# Nanobody recognition of an EAL domain-containing protein from Roseobacteraceae

Target sequence: MEGYELLHENSYDYCLCNTLRVEVSQAEEALGAILYAISRNPSGFKVVVEPNIYLAKISERPQEGLPLFRIFFRLHEEKKRVDLLYVDHG

Starting nanobody, numbered sequentially along the chain: EVQLVESGGGLVQTGGSLRLSCTASGSISNFLIIGWYRQVPGTQYELVAGIFIDDSTTYEDSVKGRFTISRDNAKNTLYLQMNSLKPEDTGMYYCAGKLITSGEASWGQGTQVTVSS

This is the structural model for those sequences.
């Protein structure tokens, strides 16, 4: 089964400022896991703007030092591609 | 391209209230996130409050319970109700958002909020 290619939009730099506020190694592992899940089954996430804008959220886990993650993405089903629009961690 | 214009800043005493407005030249529903950022001189910009395209909100911890962000899509206007203001809330407040179509950020010119002791 082929996965989806993940691409970052040009404005992704805004999200870098938010990313620097988190413990890098644990945040990167959690982010990697959700990005992998998006690449495998993006249409399994919640549609927030019809027809193709989705939201993936990972609940906060304070005991493990992991913040809430919120990822908005656009799905291009015909191209097997996902455009990552915004990522946030709190 | 969408232009954002802020208003409602000013000088207020500690404990007072202000309501900031931000009017967009286009549809305010075209933003993935739109919100208010502030800069205290000598510091980085920080997100004070934001509304995402799915109507969920986020607030900086220091303003939770005191500030309320809202929007009126019919008027293309974003609001920030600021209550129980403190001197540390002093700063330049910017309306800014990320357009879902282009991914480009739009920023207003800023409005000054000054909270006196």
């Amino acid at each position: 089964m082929e996965g989806y290619e993940l691409l970052h939009e040009n404005s992704y730099d805004y999200c870098l400022c938010n990313t620097l506020r988190v413990e890098v190694s644990q945040a990167e592992e959690a982010l990697g896991a959700i990005l992998y899940a998006i690449s495998r089954n993006p249409s399994g996430f919640k549609v927030v703007v019809e027809p193709n804008i989705y939201l993936a959220k990972i609940s906060e886990r304070p005991q493990e030092g992991l913040p809430l993650f919120r990822i908005f993405f656009r799905l291009h089903e015909e191209k097997k591609r996902v455009d990552l629009l915004y990522v946030d961690h709190g | 391209e969408v232009q954002l214009v802020e208003s409602g800043g000013g000088l207020v005493q500690t404990g007072g209230s202000l309501r900031l407005s931000c009017t967009a030249s286009g549809s305010i529903s075209n933003f993935l996130i739109i919100g208010w950022y502030r800069q205290v001189p000598g510091t980085q910009y920080e997100l004070v409050a934001g509304i995402f395209i799915d109507d969920s909100t986020t607030y900086e911890d220091s303003v939770k319970g005191r500030f309320t962000i809202s929007r009126d899509n019919a008027k293309n206007t974003l609001y920030l109700q600021m209550n129980s203001l403190k001197p540390e809330d002093t700063g330049m407040y910017y309306c800014a958002g990320k357009l879902i179509t282009s991914g480009e950020a739009s920023w207003g010119q800023g409005t000054q909020v000054t909270v006196s002791s």

Every structure and outcome here is a computed prediction, and no binding has been measured.

## Round 1: F52L and D54E

In the binder's CDR2, F52 packs against target R70, F72 and Y86, while D54 touches target V48. Replacing both is expected to reduce affinity, and the starting design remains the baseline. No reliable pose emerges, and neither the lost ring nor the longer acid can be blamed alone.

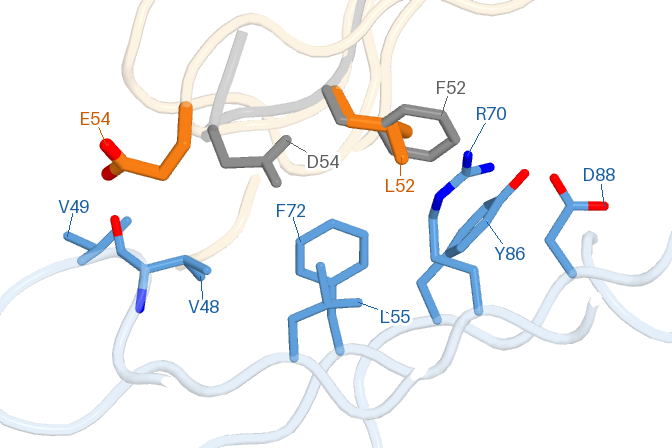
F52L and D54E, overlaid on the baseline pose near target V48, R70, F72 and Y86, with old side chains gray, new ones orange and target residues blue. Each close-up shows one of several predicted models, with close polar atoms joined by dashes; the text counts only contacts that most of the models share.

## Round 2: D54N

This replacement makes binder D54, beside target V48, a neutral amide. Computed binding goes down, so aspartate stays. The variant's placement is uncertain, and the old contact does not explain a preference for charge.

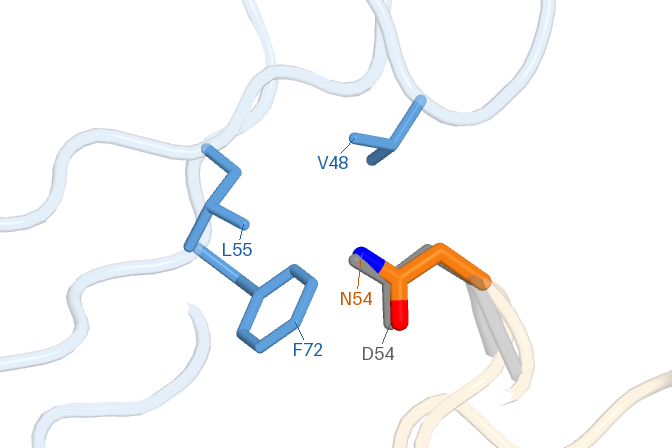
D54N overlaid on the baseline pose near target V48, L55 and F72.

## Round 3: E104Q

Binder E104, in CDR3, has no stable target contact. With glutamine, predicted affinity is about the same, and the baseline stands. The charge may matter little, although the variant has no dependable pose.

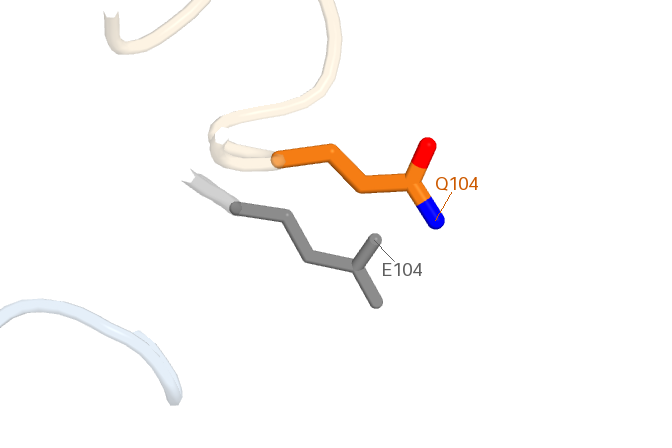
E104Q, with no target residue close enough to draw.

## Round 4: T58V

Binder T58, in CDR2, also lacks a steady partner. Exchanging its hydroxyl for a methyl makes the design less likely to bind, by the model, and threonine is retained. The pose is unresolved, and the contacts offer no explanation.

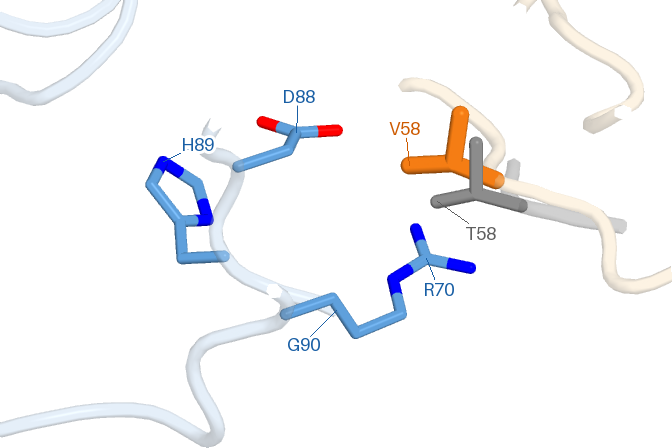
T58V near target R70, D88, H89 and G90.

## Round 5: L32I

In CDR1, binder L32 rests against target F72, L85 and Y86. Its isomer leaves computed binding essentially level and is not adopted. Isoleucine touches the same three residues, suggesting that this hydrophobic patch accepts either shape. Elsewhere, binder Q44 gains a hydrogen bond to target N18.

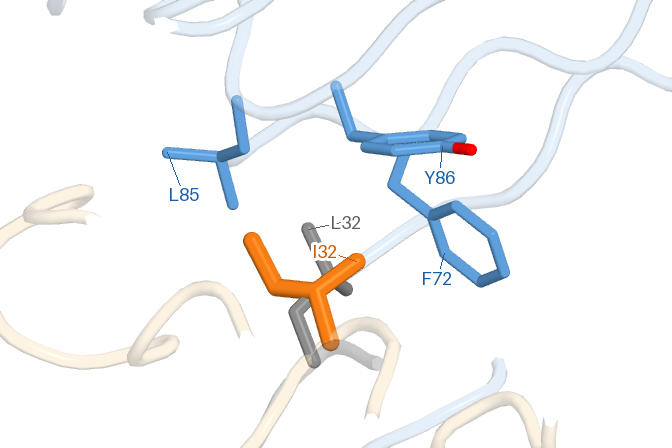
L32I beside target F72, L85 and Y86.

## Round 6: F52Y, I100L and E104Y

Binder F52 lies against target R70, F72 and Y86. In CDR3, I100 touches target I53 and bonds through its backbone to target R74, while E104 has no regular partner. Together the replacements are expected to enhance affinity, and they form the new baseline.

Y52 hydrogen-bonds to target R70 and D88 and packs against both, as well as F72. L100 preserves the isoleucine's contacts, and Y104 adds packing and a hydrogen bond with target N10. The tyrosines plausibly help by pairing a ring with a polar tip, but this round cannot divide the credit.

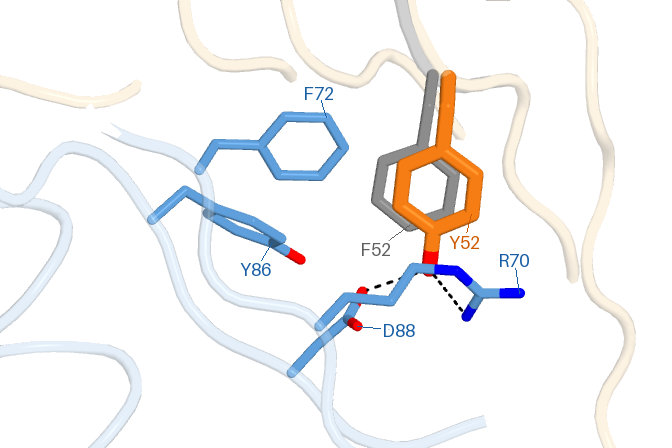
F52Y among target R70, F72, Y86 and D88.

## Round 7: G103P and Y104E

Binder G103, in CDR3, forms backbone hydrogen bonds with target N10 and S11, and Y104 engages N10. Computed binding hardly moves with this pair, so the baseline is unchanged. P103 only grazes N10 and S11, and E104 finds no lasting contact. Either these losses cost little or something offsets them.

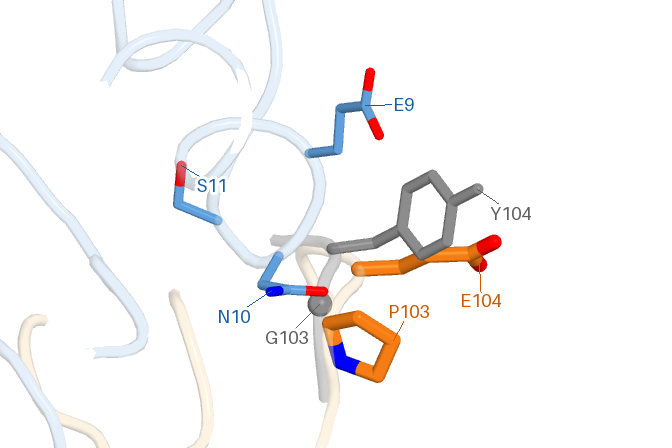
G103P and Y104E near target E9, N10 and S11.

## Round 8: Y104W

Binder Y104 packs against target N10 and hydrogen-bonds to it. Tryptophan here is expected to reduce affinity and is discarded. The larger ring may fit poorly, but without a trustworthy pose this is conjecture.

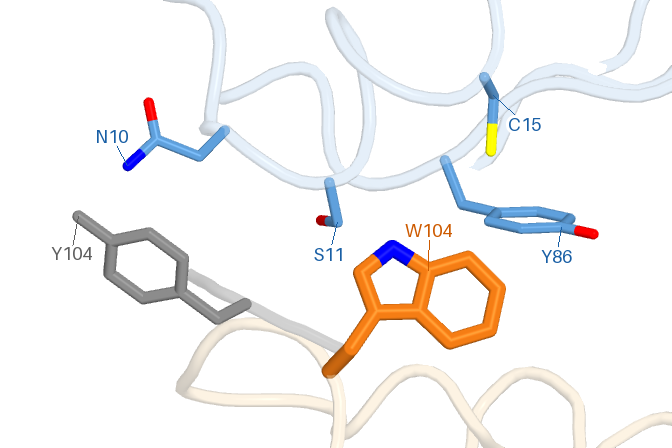
Y104W overlaid on the baseline pose near target N10, S11, C15 and Y86.

## Round 9: T58V and A105L

Binder T58 only brushes target G90, and A105, in CDR3, scarcely reaches target S11. Computed binding goes up, and both replacements enter the baseline.

V58 now packs against G90, while L105 spans target S11, Y14, C15 and Y86. In the binder's framework, Y37 gains packing with target T19 and a hydrogen bond to Y86, and E46 forms a salt bridge with target R21. Binder L32 loses its packing with L85, Y52 its packing with D88, and Y104 its hydrogen bond to N10. Leucine filling space beside the target's helix is the likelier cause, since T58V alone was unfavorable earlier, but A105L is not tested separately.

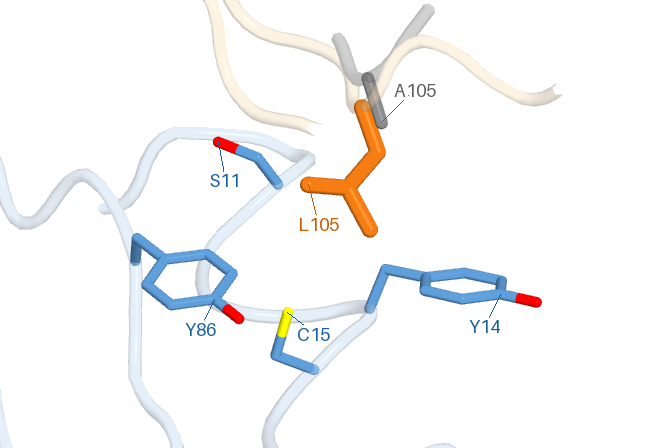
A105L beside target S11, Y14, C15 and Y86.

## Round 10: Y52F, Y104G and L105I

Binder Y52 hydrogen-bonds to target R70 and D88, Y104 touches target N10, and L105 covers target S11, Y14, C15 and Y86. The triple variant is far less likely to bind, by the model, and is set aside.

F52 packs against target R70, F72 and Y86 without hydrogen bonds, G104 has no steady contact, and I105 retains only S11. The pose shifts: binder D54 meets target V48, but the framework contacts gained in round 9 disappear. These combined losses probably account for the drop.

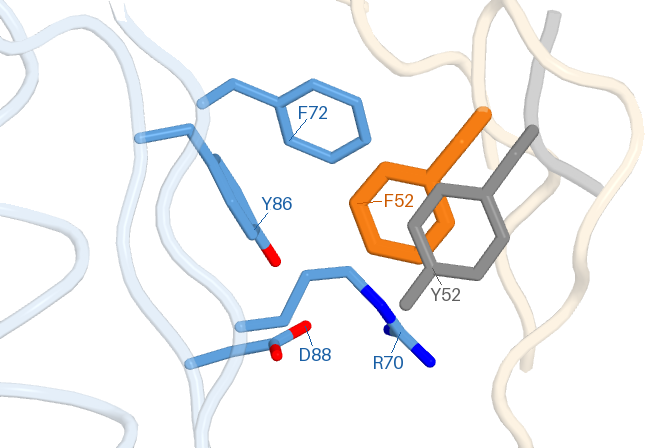
Y52F, one of three replacements, near target R70, F72, Y86 and D88.

## Round 11: Y52F

This replacement removes only the hydroxyl of binder Y52, which bonds to target R70 and D88. Computed binding goes down, though less steeply than in round 10, and tyrosine stays.

F52 still packs against target R70 and F72 and adds Y86, so the missing hydrogen bonds are the likely cost. Packing is also lost between binder V58, K98 and L105 and target G90, Y86 and C15, respectively.

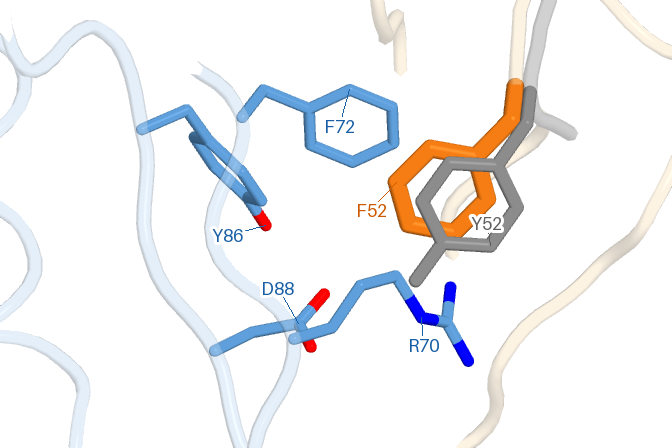
Y52F alone, beside target R70, F72, Y86 and D88.

## Round 12: Y52Q and V58E

Binder Y52 both packs and hydrogen-bonds at target R70, F72 and D88, while V58 touches target G90. The pair is expected to reduce affinity sharply, and the baseline holds. No convincing pose is found. Losing the ring could hurt, as could an acid near target D88, but the effects are not separated.

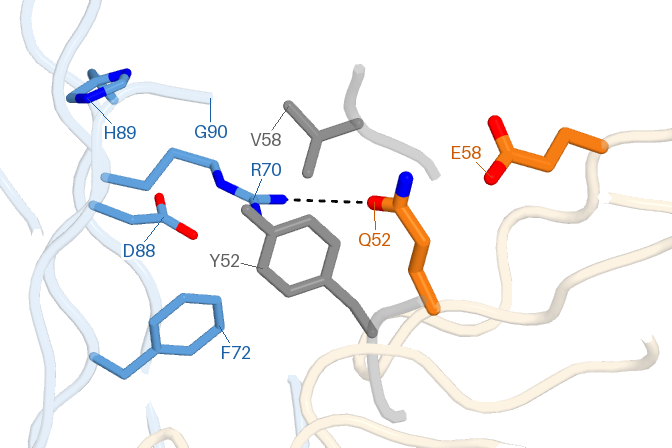
Y52Q and V58E near target R70, F72, D88, H89 and G90.

## Round 13: L32F

Binder L32 now packs against target F72 alone. With phenylalanine, computed binding goes down steeply, so leucine remains. The complex has no well-defined pose. Since isoleucine was tolerated, the ring's bulk may be the problem.

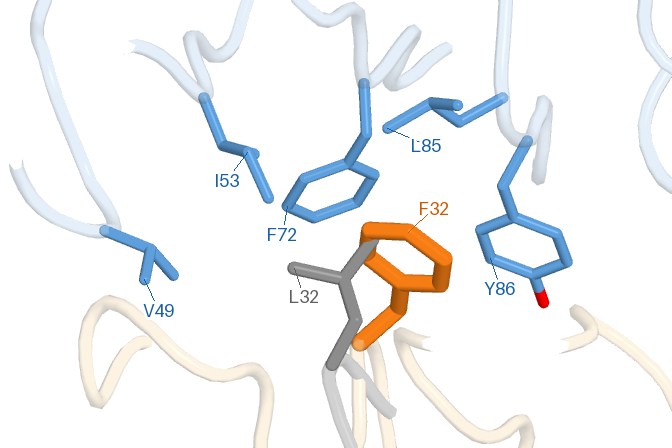
L32F near target V49, I53, F72, L85 and Y86.

## Round 14: K98Y

In CDR3, binder K98 forms a salt bridge with target E9, hydrogen-bonds to S11 and packs against S11, L85 and Y86. Tyrosine makes the design much less likely to bind, by the model, and is rejected. The pose becomes uncertain, probably because a rigid, neutral ring cannot substitute for a flexible chain with a positive tip.

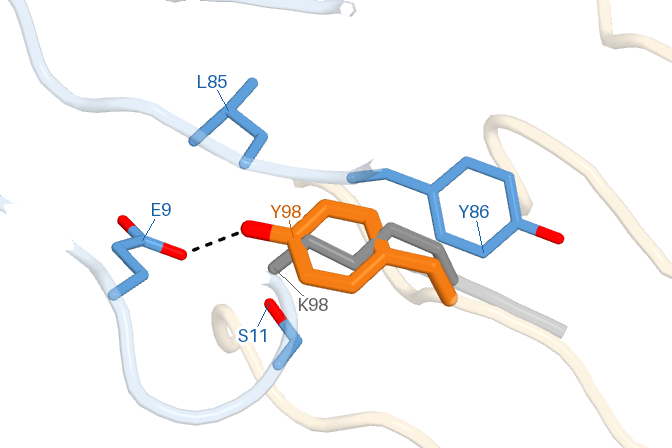
K98Y near target E9, S11, L85 and Y86.

## Round 15: G103P

Binder G103 hydrogen-bonds through its backbone to target N10 and S11. Proline, this time with Y104 and L105 beside it, is expected to enhance affinity and joins the baseline.

P103 keeps those bonds and adds packing against target E9, although binder V58 loses touch with target G90. The ring may steady the loop in a suitable shape. Its different neighbors could explain why round 7 showed no such gain.

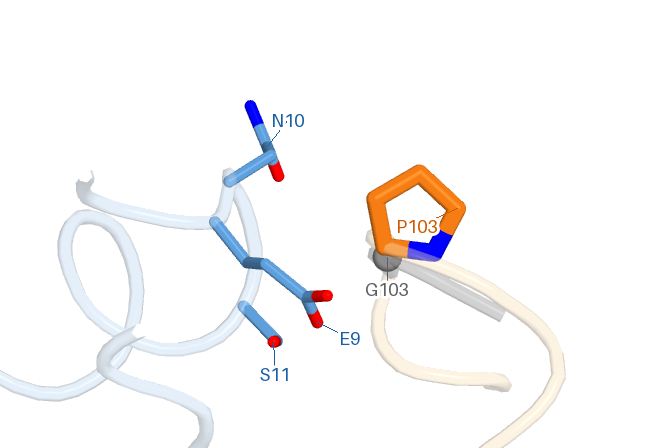
G103P beside target E9, N10 and S11.

## Round 16: L32I, Y52R and P103A

Binder L32 touches target F72, Y52 bonds to target R70 and D88, and P103 engages target E9, N10 and S11. Computed binding goes down with the three replacements, and none is kept.

I32 adds target L85, and A103 preserves the proline's contacts. R52 forms a salt bridge with D88 but brings positive charge close to R70. Binder Y37, Q44 and Y45 lose hydrogen bonds to target Y86, C17 and N18, respectively. Repulsion is a plausible cause, though a looser CDR3 may contribute.

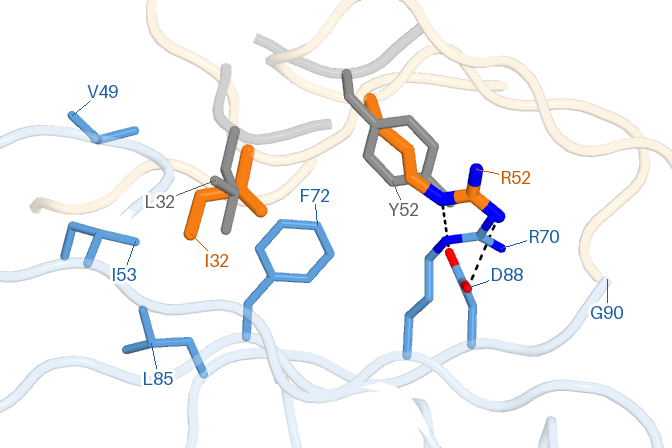
Y52R and L32I near target V49, I53, R70, F72, L85 and D88.

## What the target wants from a binder

The best design is the baseline from round 15, carrying F52Y, T58V, I100L, G103P, E104Y and A105L. By the model, it is far more likely to bind than the starting nanobody, and its interface is predicted with confidence.

Final sequence: EVQLVESGGGLVQTGGSLRLSCTASGSISNFLIIGWYRQVPGTQYELVAGIYIDDSTVYEDSVKGRFTISRDNAKNTLYLQMNSLKPEDTGMYYCAGKLLTSPYLSWGQGTQVTVSS

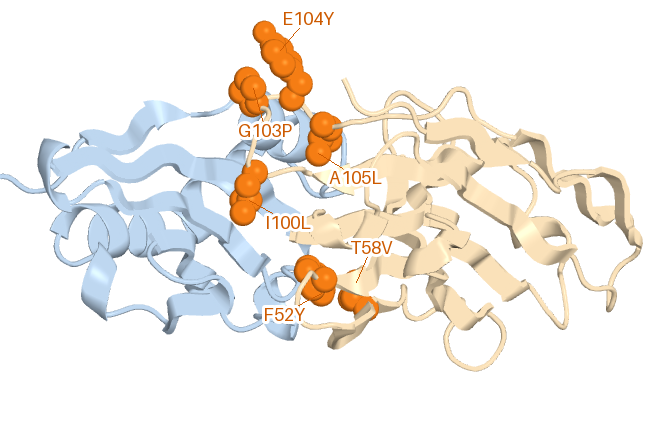
The final complex, with the target pale blue, the binder pale orange and side chains that differ from the start as orange spheres.

On the target's strands, the predictions favor tyrosine at binder position 52, with its ring against F72 and its hydroxyl bonded to R70 and D88. Position 32 suits a medium aliphatic side chain, and binder I33, I53 and L100 extend the hydrophobic contact to target Y86, V49 and I53, respectively.

Around the target's helix, they favor lysine at binder position 98 to pair with E9, and proline at 103 with its backbone bonds to N10 and S11 intact. Tyrosine at 104 and leucine at 105 belong to the best combination, though their individual contributions are less certain. The binder's framework also takes part, notably Y37 against target T19 and Y86, and E46 against target R21.

The predictions argue against aromatic rings at binder positions 32 and 98, tryptophan at 104, asparagine at 54, and removing the hydroxyl at 52. Leucine, glutamine and arginine at 52 appear only in unfavorable combinations, which suggests caution without proving them responsible.